The target is a carrier domain-containing protein from a Pseudomonadota bacterium.

Target sequence: MLSALTLDPDIRGVSLNPTDVVQNIIRILRTEFPVLLDIDLQPTTTLLSSGLLDSFAMVTLLASLEQGYAINVDADTLDVMLFETPESIASIVLDAKYHSKG

Starting binder sequence: SIEEKIEELAEALAENDEEFAEWAARKLKKLARKGKKKSMKRLAEFLRELLEDDYPQFNDKFDALIEAIEAAN

Folding the sequences together gives this model.
Amino acid sequence: MLSALTLDPDIRGVSLNPTDVVQNIIRILRTEFPVLLDIDLQPTTTLLSSGLLDSFAMVTLLASLEQGYAINVDADTLDVMLFETPESIASIVLDAKYHSKG
Amino acid sequence: SIEEKIEELAEALAENDEEFAEWAARKLKKLARKGKKKSMKRLAEFLRELLEDDYPQFNDKFDALIEAIEAAN
């Protein structure tokens, strides 16, 4: 696996950088969904409301991020609005990392 | 009954996306085991909202689960 899905949090150090997480999400999106290769994905590009990504794909992406970052996303923090952009999806990952200790 | 509704939902979802169904079932069952009824309801509502525009065929299964969760409160 040459994609960002195989990233080990220890490779990135003790804490995750928001900019790095956004870039990893963009790379995963381009790798997993070839239709997005023609799209100039930015941190603020809308994904769900624009129709660029299917709603099933959003949770599959989330599951991939949980494995790649070794996190467990808390159901209490999930909000459909957070799935709109690579930036908002990154906030889900960062929040899960911050609260993974409990 | 809640766990039965979770399994029925997961079986329906698996027809479209096995990974989604497994993730959803795993999350919902964990919350049910921990007695976190409000969190379980939030997750069920989140997934329903996420899918309702493109896949309204799952609405009845989500609604049945949410009703079962509410009845347990």

All structures and binding outcomes described here are computed predictions, not measurements.

## Trial 1: S39→H

The binder's S39, in helix 3, forms a hydrogen bond with the target's D76. According to the prediction, S39→H makes the binder no better or worse at holding the target. Histidine keeps the bond and adds contact with the target's A75 and D76, but this extra surface seems to count for little. The starting sequence remains the working design.

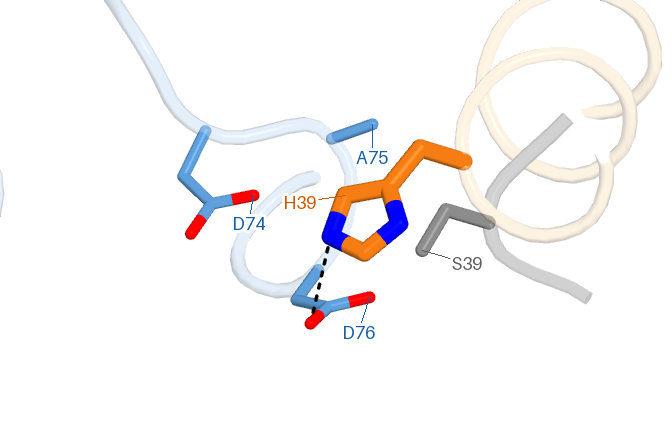
S39→H beside the target's D74, A75 and D76, with the old side chain gray, the new one orange and target residues blue. Dashes in these pictures mark polar contacts in a single prediction; the text goes by what most predictions agree on, which may be fewer bonds.

## Trial 2: F46→H

The binder's F46, also in helix 3, rests against the target's L78, D79, V80 and F83. Of the working design and the F46→H variant, the better binder is predicted to be the working design. The variant cannot be placed reliably on the target, so its contacts are unknown. Histidine's smaller, more polar ring probably suits this largely hydrophobic patch poorly. F46 stays.

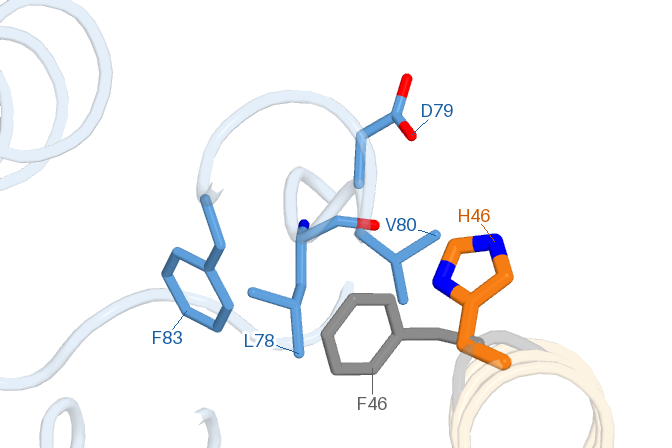
F46→H with the target's L78, D79, V80 and F83.

## Trial 3: L13→I

In helix 1, the binder's L13 touches the target's F56. Once L13→I is in the sequence, affinity is expected to be higher. Isoleucine touches the same ring. Elsewhere, binder L50 trades the target's V80 for M58, and binder D17 loses its hydrogen bond to the target's T60. The branched side chain may subtly alter how the helices sit, but the contacts do not clearly explain the gain. The variant becomes the working design.

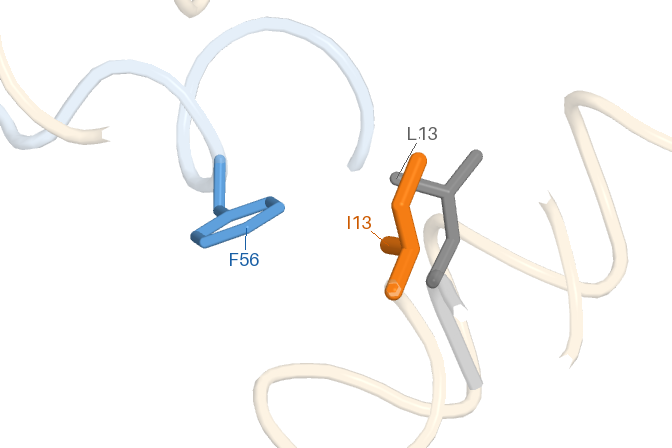
L13→I beside the target's F56.

## Trial 4: F20→I

The binder's F20, in helix 2, lies against the target's F56 and V59. With F20→I under evaluation, the resulting binder is predicted to be tighter than the working design. Isoleucine retains the target's F56 and reaches L2 and T60 in place of V59, which binder L47 now touches. Binder W23 also gains contact with the target's E66. A smaller hydrophobic side chain may let the surrounding residues settle more snugly. The change is carried forward.

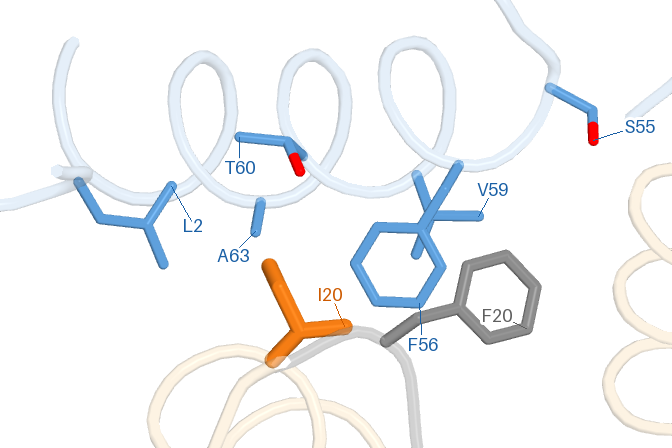
F20→I with the target's L2, F56, V59 and T60.

## Trial 5: W23→Y

Further along helix 2, the binder's W23 covers the target's V59, L62, A63 and E66 and donates a hydrogen bond to E66. When W23→Y is modeled, the complex is essentially unaffected. Tyrosine preserves all these interactions, presumably because it too combines a flat ring with a hydrogen bond donor. The working design keeps W23.

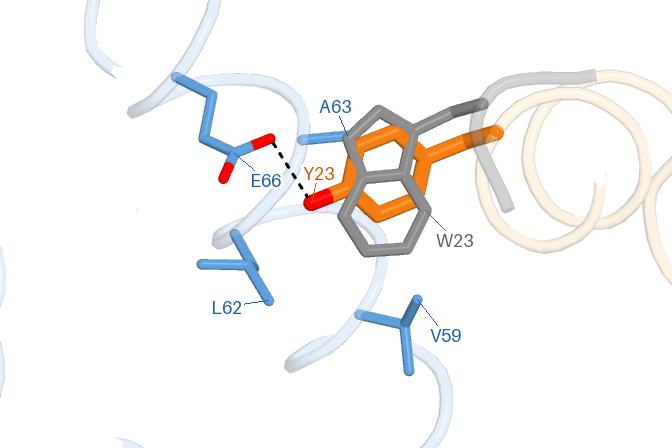
W23→Y against the target's V59, L62, A63 and E66.

## Trial 6: D17→S

The binder's D17, in the loop after helix 1, touches the target's F56. Under D17→S, predicted binding is about the same. Serine also touches the ring, which suggests that neither the charge nor the length of aspartate matters much here. The change is not kept.

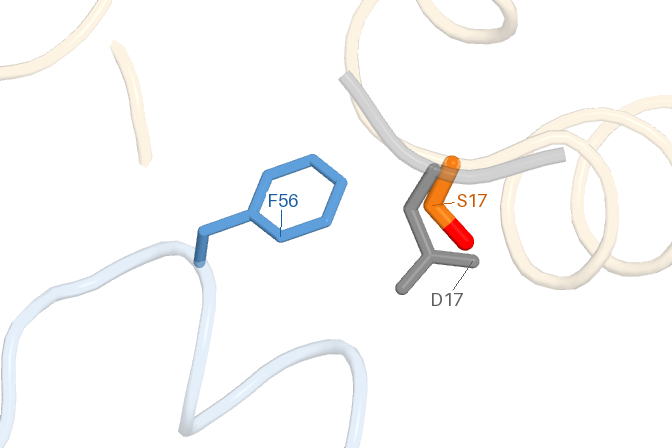
D17→S beside the target's F56.

## Trial 7: N16→I, E19→W and F46→N

The binder's N16, in helix 1, touches the target's F56, while E19, in helix 2, only brushes the target's first residues. Binder F46 covers the patch around the target's L78 and V80. According to the prediction, N16→I, E19→W and F46→N together make the binder worse at holding the target.

I16 still touches the target's F56 and W19 reaches its A63, but N46 only grazes the patch. Binder E49 and L50 also lose the target's V80 and M58, respectively. The small, polar asparagine is a likely cause, given trial 2, although the changes are not separated. None is kept.

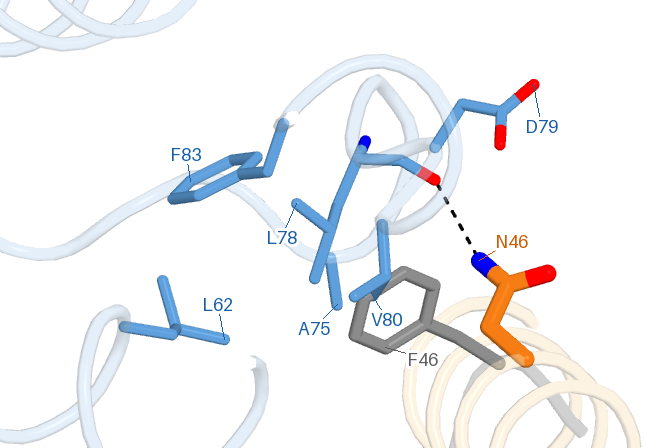
F46→N with the target's L78, D79, V80 and F83.

## Trial 8: S39→G

This trial removes the side chain of the binder's S39, which is hydrogen bonded to the target's D76. Of the working design and the S39→G variant, neither is predicted to be the better binder. Glycine loses the bond and hardly reaches the target's A75 and D76. An exposed hydrogen bond is often worth little because water can replace it, and that may apply here. S39 stays.

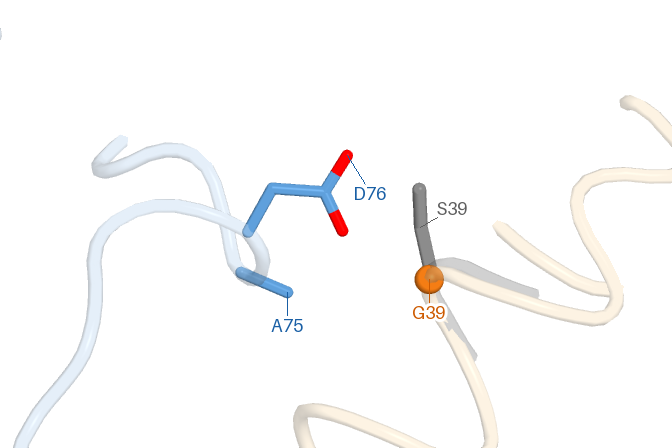
S39→G near the target's A75 and D76.

## Trial 9: F58→N

The binder's F58, in helix 4, is among the side chains gathered around the target's F56. Once F58→N is in the sequence, affinity is expected to be much lower. The model finds no trustworthy arrangement for the complex. Asparagine probably cannot replace the large nonpolar surface that phenylalanine offers the target's ring, and it may also weaken the binder's own core. F58 is retained.

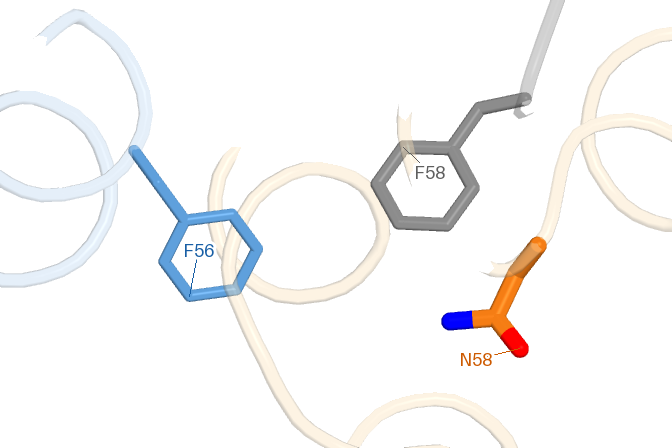
F58→N beside the target's F56, with the variant superimposed on the earlier design's pose.

## Trial 10: I13→M, S39→E and D54→E

The binder's I13 touches the target's F56, and its S39 bonds to the target's D76. Binder D54, at the end of helix 3, forms a hydrogen bond with the target's S55. With I13→M, S39→E and D54→E evaluated together, the variant is predicted to bind about as tightly as the working design.

M13 keeps the ring contact. Binder E54 bonds to both the backbone and side chain of the target's S55 and touches the target's own D54. E39, however, loses serine's bond and sits near the like charge of the target's D74. These effects may cancel, or each may be small. The working design is unchanged.

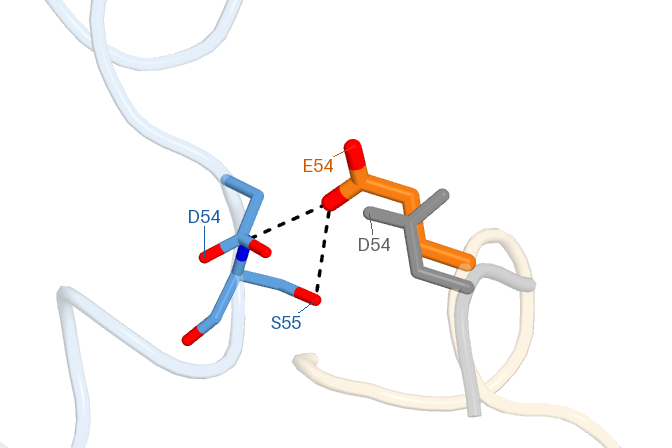
The binder's D54→E with the target's D54 and S55.

## Trial 11: F46→K

The binder's F46 spans the target's L78, D79, V80 and F83. When F46→K is modeled, the complex is strongly destabilized. Lysine touches L78 and bonds to its backbone but leaves the rest of the patch, and it forms no salt bridge with D79. As with histidine and asparagine, a polar group appears to be a poor exchange for a broad hydrophobic ring. The change is dropped.

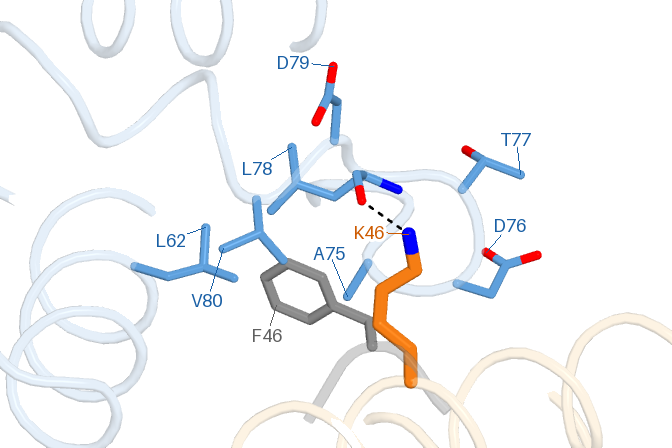
F46→K with the target's L78, D79 and V80.

## Trial 12: Y55→I

The binder's Y55, in the loop after helix 3, touches the target's F56 and forms a hydrogen bond with the target's D54. Under Y55→I, predicted binding is worse. Isoleucine still touches F56 but cannot make the bond. Binder I13, F46 and L51 also lose contact with the target's F56, D79 and V59, respectively. Tyrosine's hydroxyl may help hold the binder in position, which hydrophobic contact alone would not do. Y55 stays.

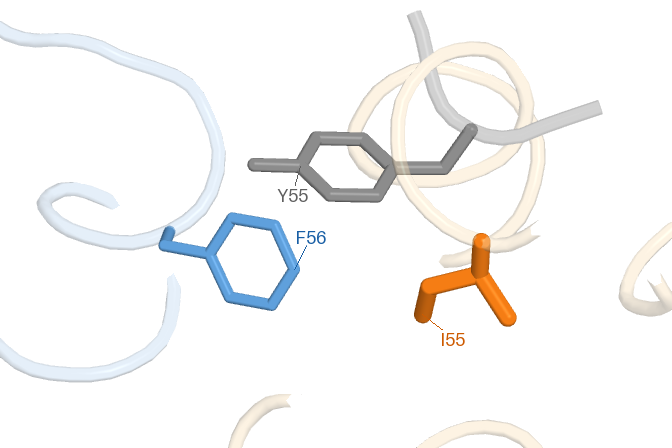
Y55→I beside the target's F56, with the old binder superimposed on the new pose.

## Trial 13: L50→Y

In helix 3, the binder's L50 sits against the target's S55, M58 and V80, and its backbone forms a hydrogen bond with S55. According to the prediction, L50→Y makes the binder far worse at holding the target. Yet tyrosine keeps these interactions and also reaches the target's L48, V59 and F83, while binder E49 loses the target's V80. The contacts alone do not explain so large a loss. The ring may crowd the site or bury its hydroxyl without a partner. L50 is retained.

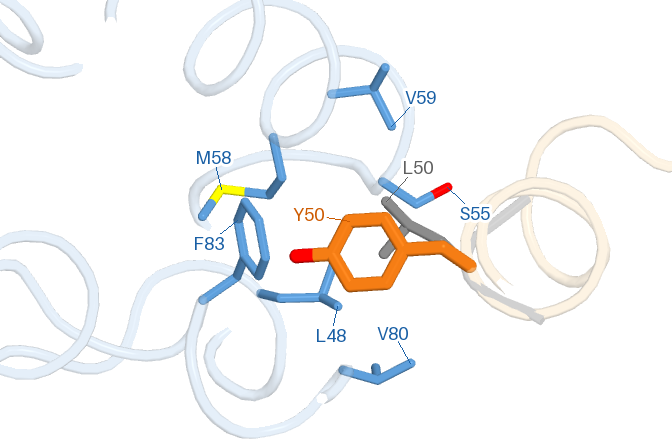
L50→Y among the target's L48, S55, M58, V59, V80 and F83.

## Trial 14: I13→A

The binder's I13 rests on the target's F56. Of the working design and the I13→A variant, the prediction favors neither. Alanine scarcely reaches the ring, so direct contact from this position seems dispensable. Together with the tolerance of methionine in trial 10, this suggests that the gain in trial 3 may owe more to losing leucine than to any special fit of isoleucine. I13 stays.

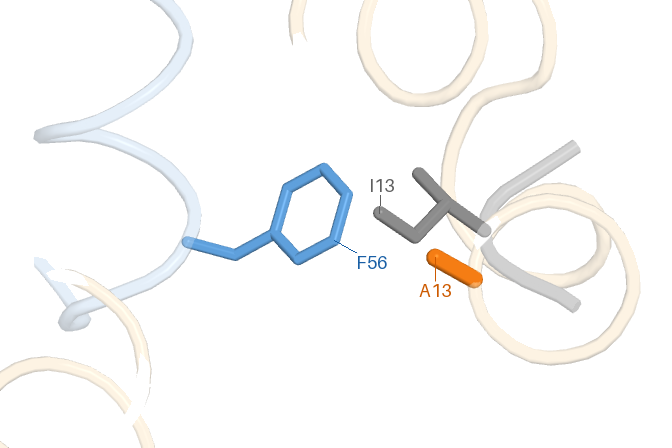
I13→A near the target's F56.

## Trial 15: W23→Y, A24→V and D53→N

The binder's W23 covers the target's V59, L62 and A63 and bonds to its E66. Neither binder A24, in helix 2, nor D53, in helix 3, has a consistent contact with the target. Once W23→Y, A24→V and D53→N are in the sequence, affinity is expected to be higher.

Y23 keeps tryptophan's interactions, V24 just brushes the target's V59, and N53 makes no lasting contact. Binder I20 also reaches the target's V59, but it does so in several variants that bring no gain. Since W23→Y alone is neutral, the other changes or the combination probably matter. Valine may fill a little space, and asparagine removes a negative charge from a binder facing an acidic surface, but neither effect is isolated. All three changes enter the working design.

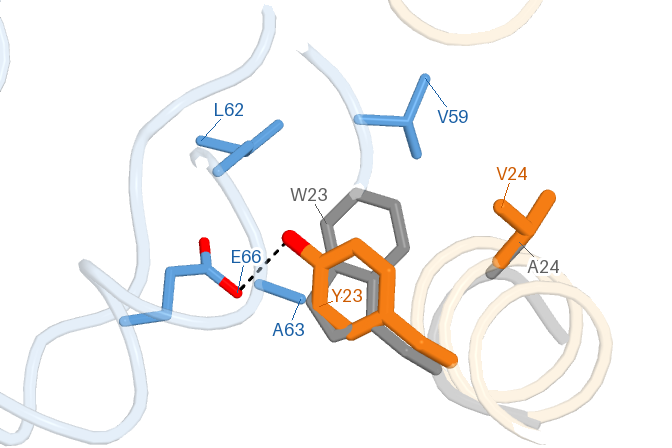
W23→Y and A24→V with the target's V59, L62, A63 and E66.

## Trial 16: K27→W, R42→I and L51→F

In helix 2, the binder's K27 forms a salt bridge with the target's E66 and hydrogen bonds with its N72 and V73 backbone. In helix 3, binder R42 bonds to the target's L78 backbone, and L51 touches the target's S55, F56 and V59. With K27→W, R42→I and L51→F under evaluation, the variant is predicted to be about as tight a binder as the working design.

W27 now lies against the target's L62, V73, A75 and L78, I42 touches its D76, and F51 keeps leucine's partners. New nonpolar contact may compensate for the lost polar bonds. The changes are not kept.

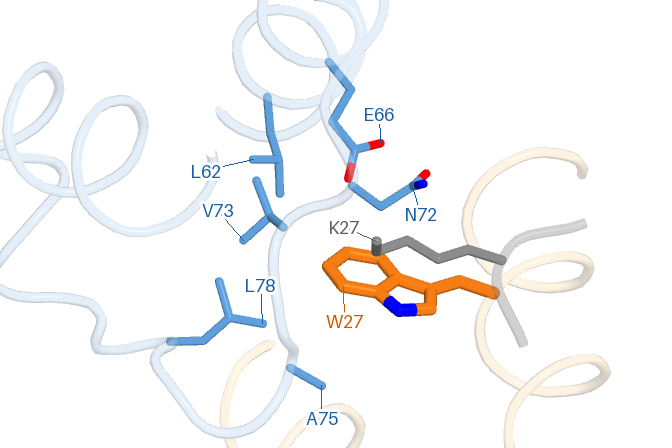
K27→W with the target's L62, E66, N72, V73, A75 and L78.

## Trial 17: Y23→I, L51→W and Y55→W

The binder's Y23 and Y55 lie on the target while bonding to its E66 and D54, respectively, and binder L51 touches the target's S55, F56 and V59. When Y23→I, L51→W and Y55→W are modeled together, the complex is destabilized.

I23 retains only the target's V59 and A63, and W55 only its F56. W51 keeps leucine's partners and adds a bond to the target's S55 backbone, while binder K27 loses its bonds to the target's N72 and V73. Losing both tyrosine hydrogen bonds is a plausible cause, consistent with trial 12, but tryptophan's bulk may also contribute. The variant is set aside.

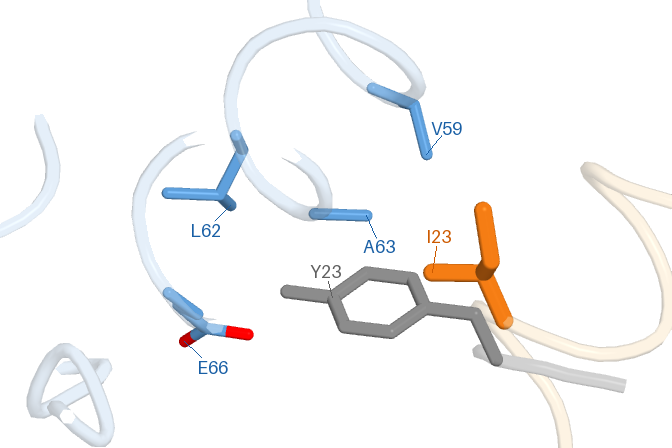
Y23→I with the target's V59, L62, A63 and E66.

## Trial 18: Y23→E, S39→G and F46→L

The binder's Y23 reaches from the target's V59 to E66, its S39 now only skims the target's A75 and D76, and its F46 covers the target's L78, D79, V80 and F83. Under Y23→E, S39→G and F46→L, predicted binding is far worse.

E23 gives up tyrosine's contacts for a hydrogen bond to the target's T60, G39 remains marginal, and L46 touches only the target's L78 and V80. Binder K27 again loses the target's N72 and V73, and the D54 residues of the two chains bring like charges close. Because S39→G is harmless in trial 8, the loss of one or both aromatic rings is the likelier cause. None of the changes is kept.

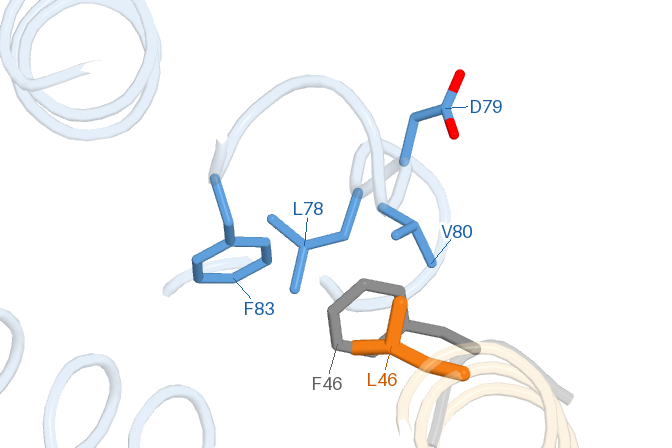
F46→L with the target's L78, D79, V80 and F83.

## Trial 19: M40→A

The binder's M40, in helix 3, makes no persistent contact with the target. According to the prediction, M40→A leaves the binder no better or worse at holding the target. Alanine also stays clear of it, as fits a position outside the interface. The working design keeps M40.

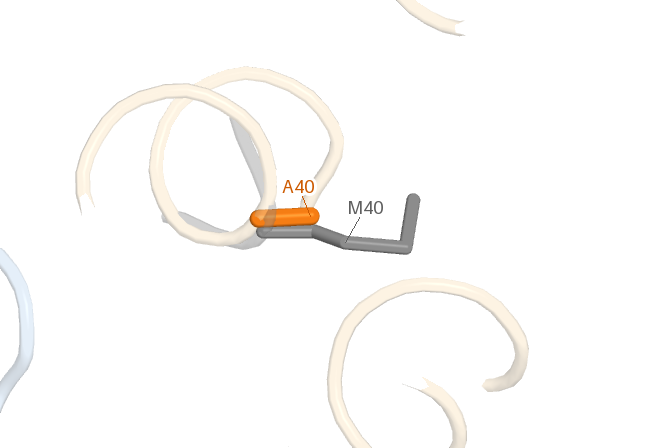
M40→A, with no target residue close enough to be drawn.

## What this target wants from a binder

The best design is that of trial 15, carrying L13→I, F20→I, W23→Y, A24→V and D53→N. It is predicted to bind far better than the starting design, and its interface is modeled with confidence.

Final binder sequence: SIEEKIEELAEAIAENDEEIAEYVARKLKKLARKGKKKSMKRLAEFLRELLENDYPQFNDKFDALIEAIEAAN

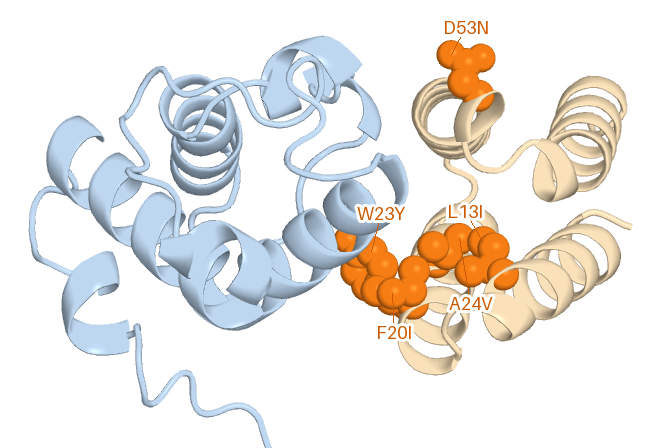
The whole final complex, with the target pale blue, the binder pale orange and side chains that differ from the start shown as orange spheres.

The predictions favor a close hydrophobic fit around the target's F56 and V59 and over its L78, V80 and F83. Binder positions 46 and 58 do best with phenylalanine, and polar replacements at either are unfavorable. At binder positions 20 and 50, moderate size is preferred: isoleucine beats phenylalanine at 20, and leucine far outperforms tyrosine at 50, even though tyrosine touches more of the target.

Where nonpolar surface meets an acidic residue, the predictions favor a ring that can also donate a hydrogen bond. This means tyrosine or tryptophan at binder position 23, facing the target's E66, and tyrosine at 55, facing the target's D54. The polar bonds of binder K27 and R42 appear replaceable, at least in a combination that supplies new nonpolar contact.

Binder positions 17, 39 and 40 tolerate the changes tried. Position 13 does better with isoleucine than leucine but also accepts alanine, and V24 and N53 are supported only as a set with Y23. Above all, the predictions argue against removing the rings at binder positions 46, 55 and 58 or putting a bulky polar ring at position 50.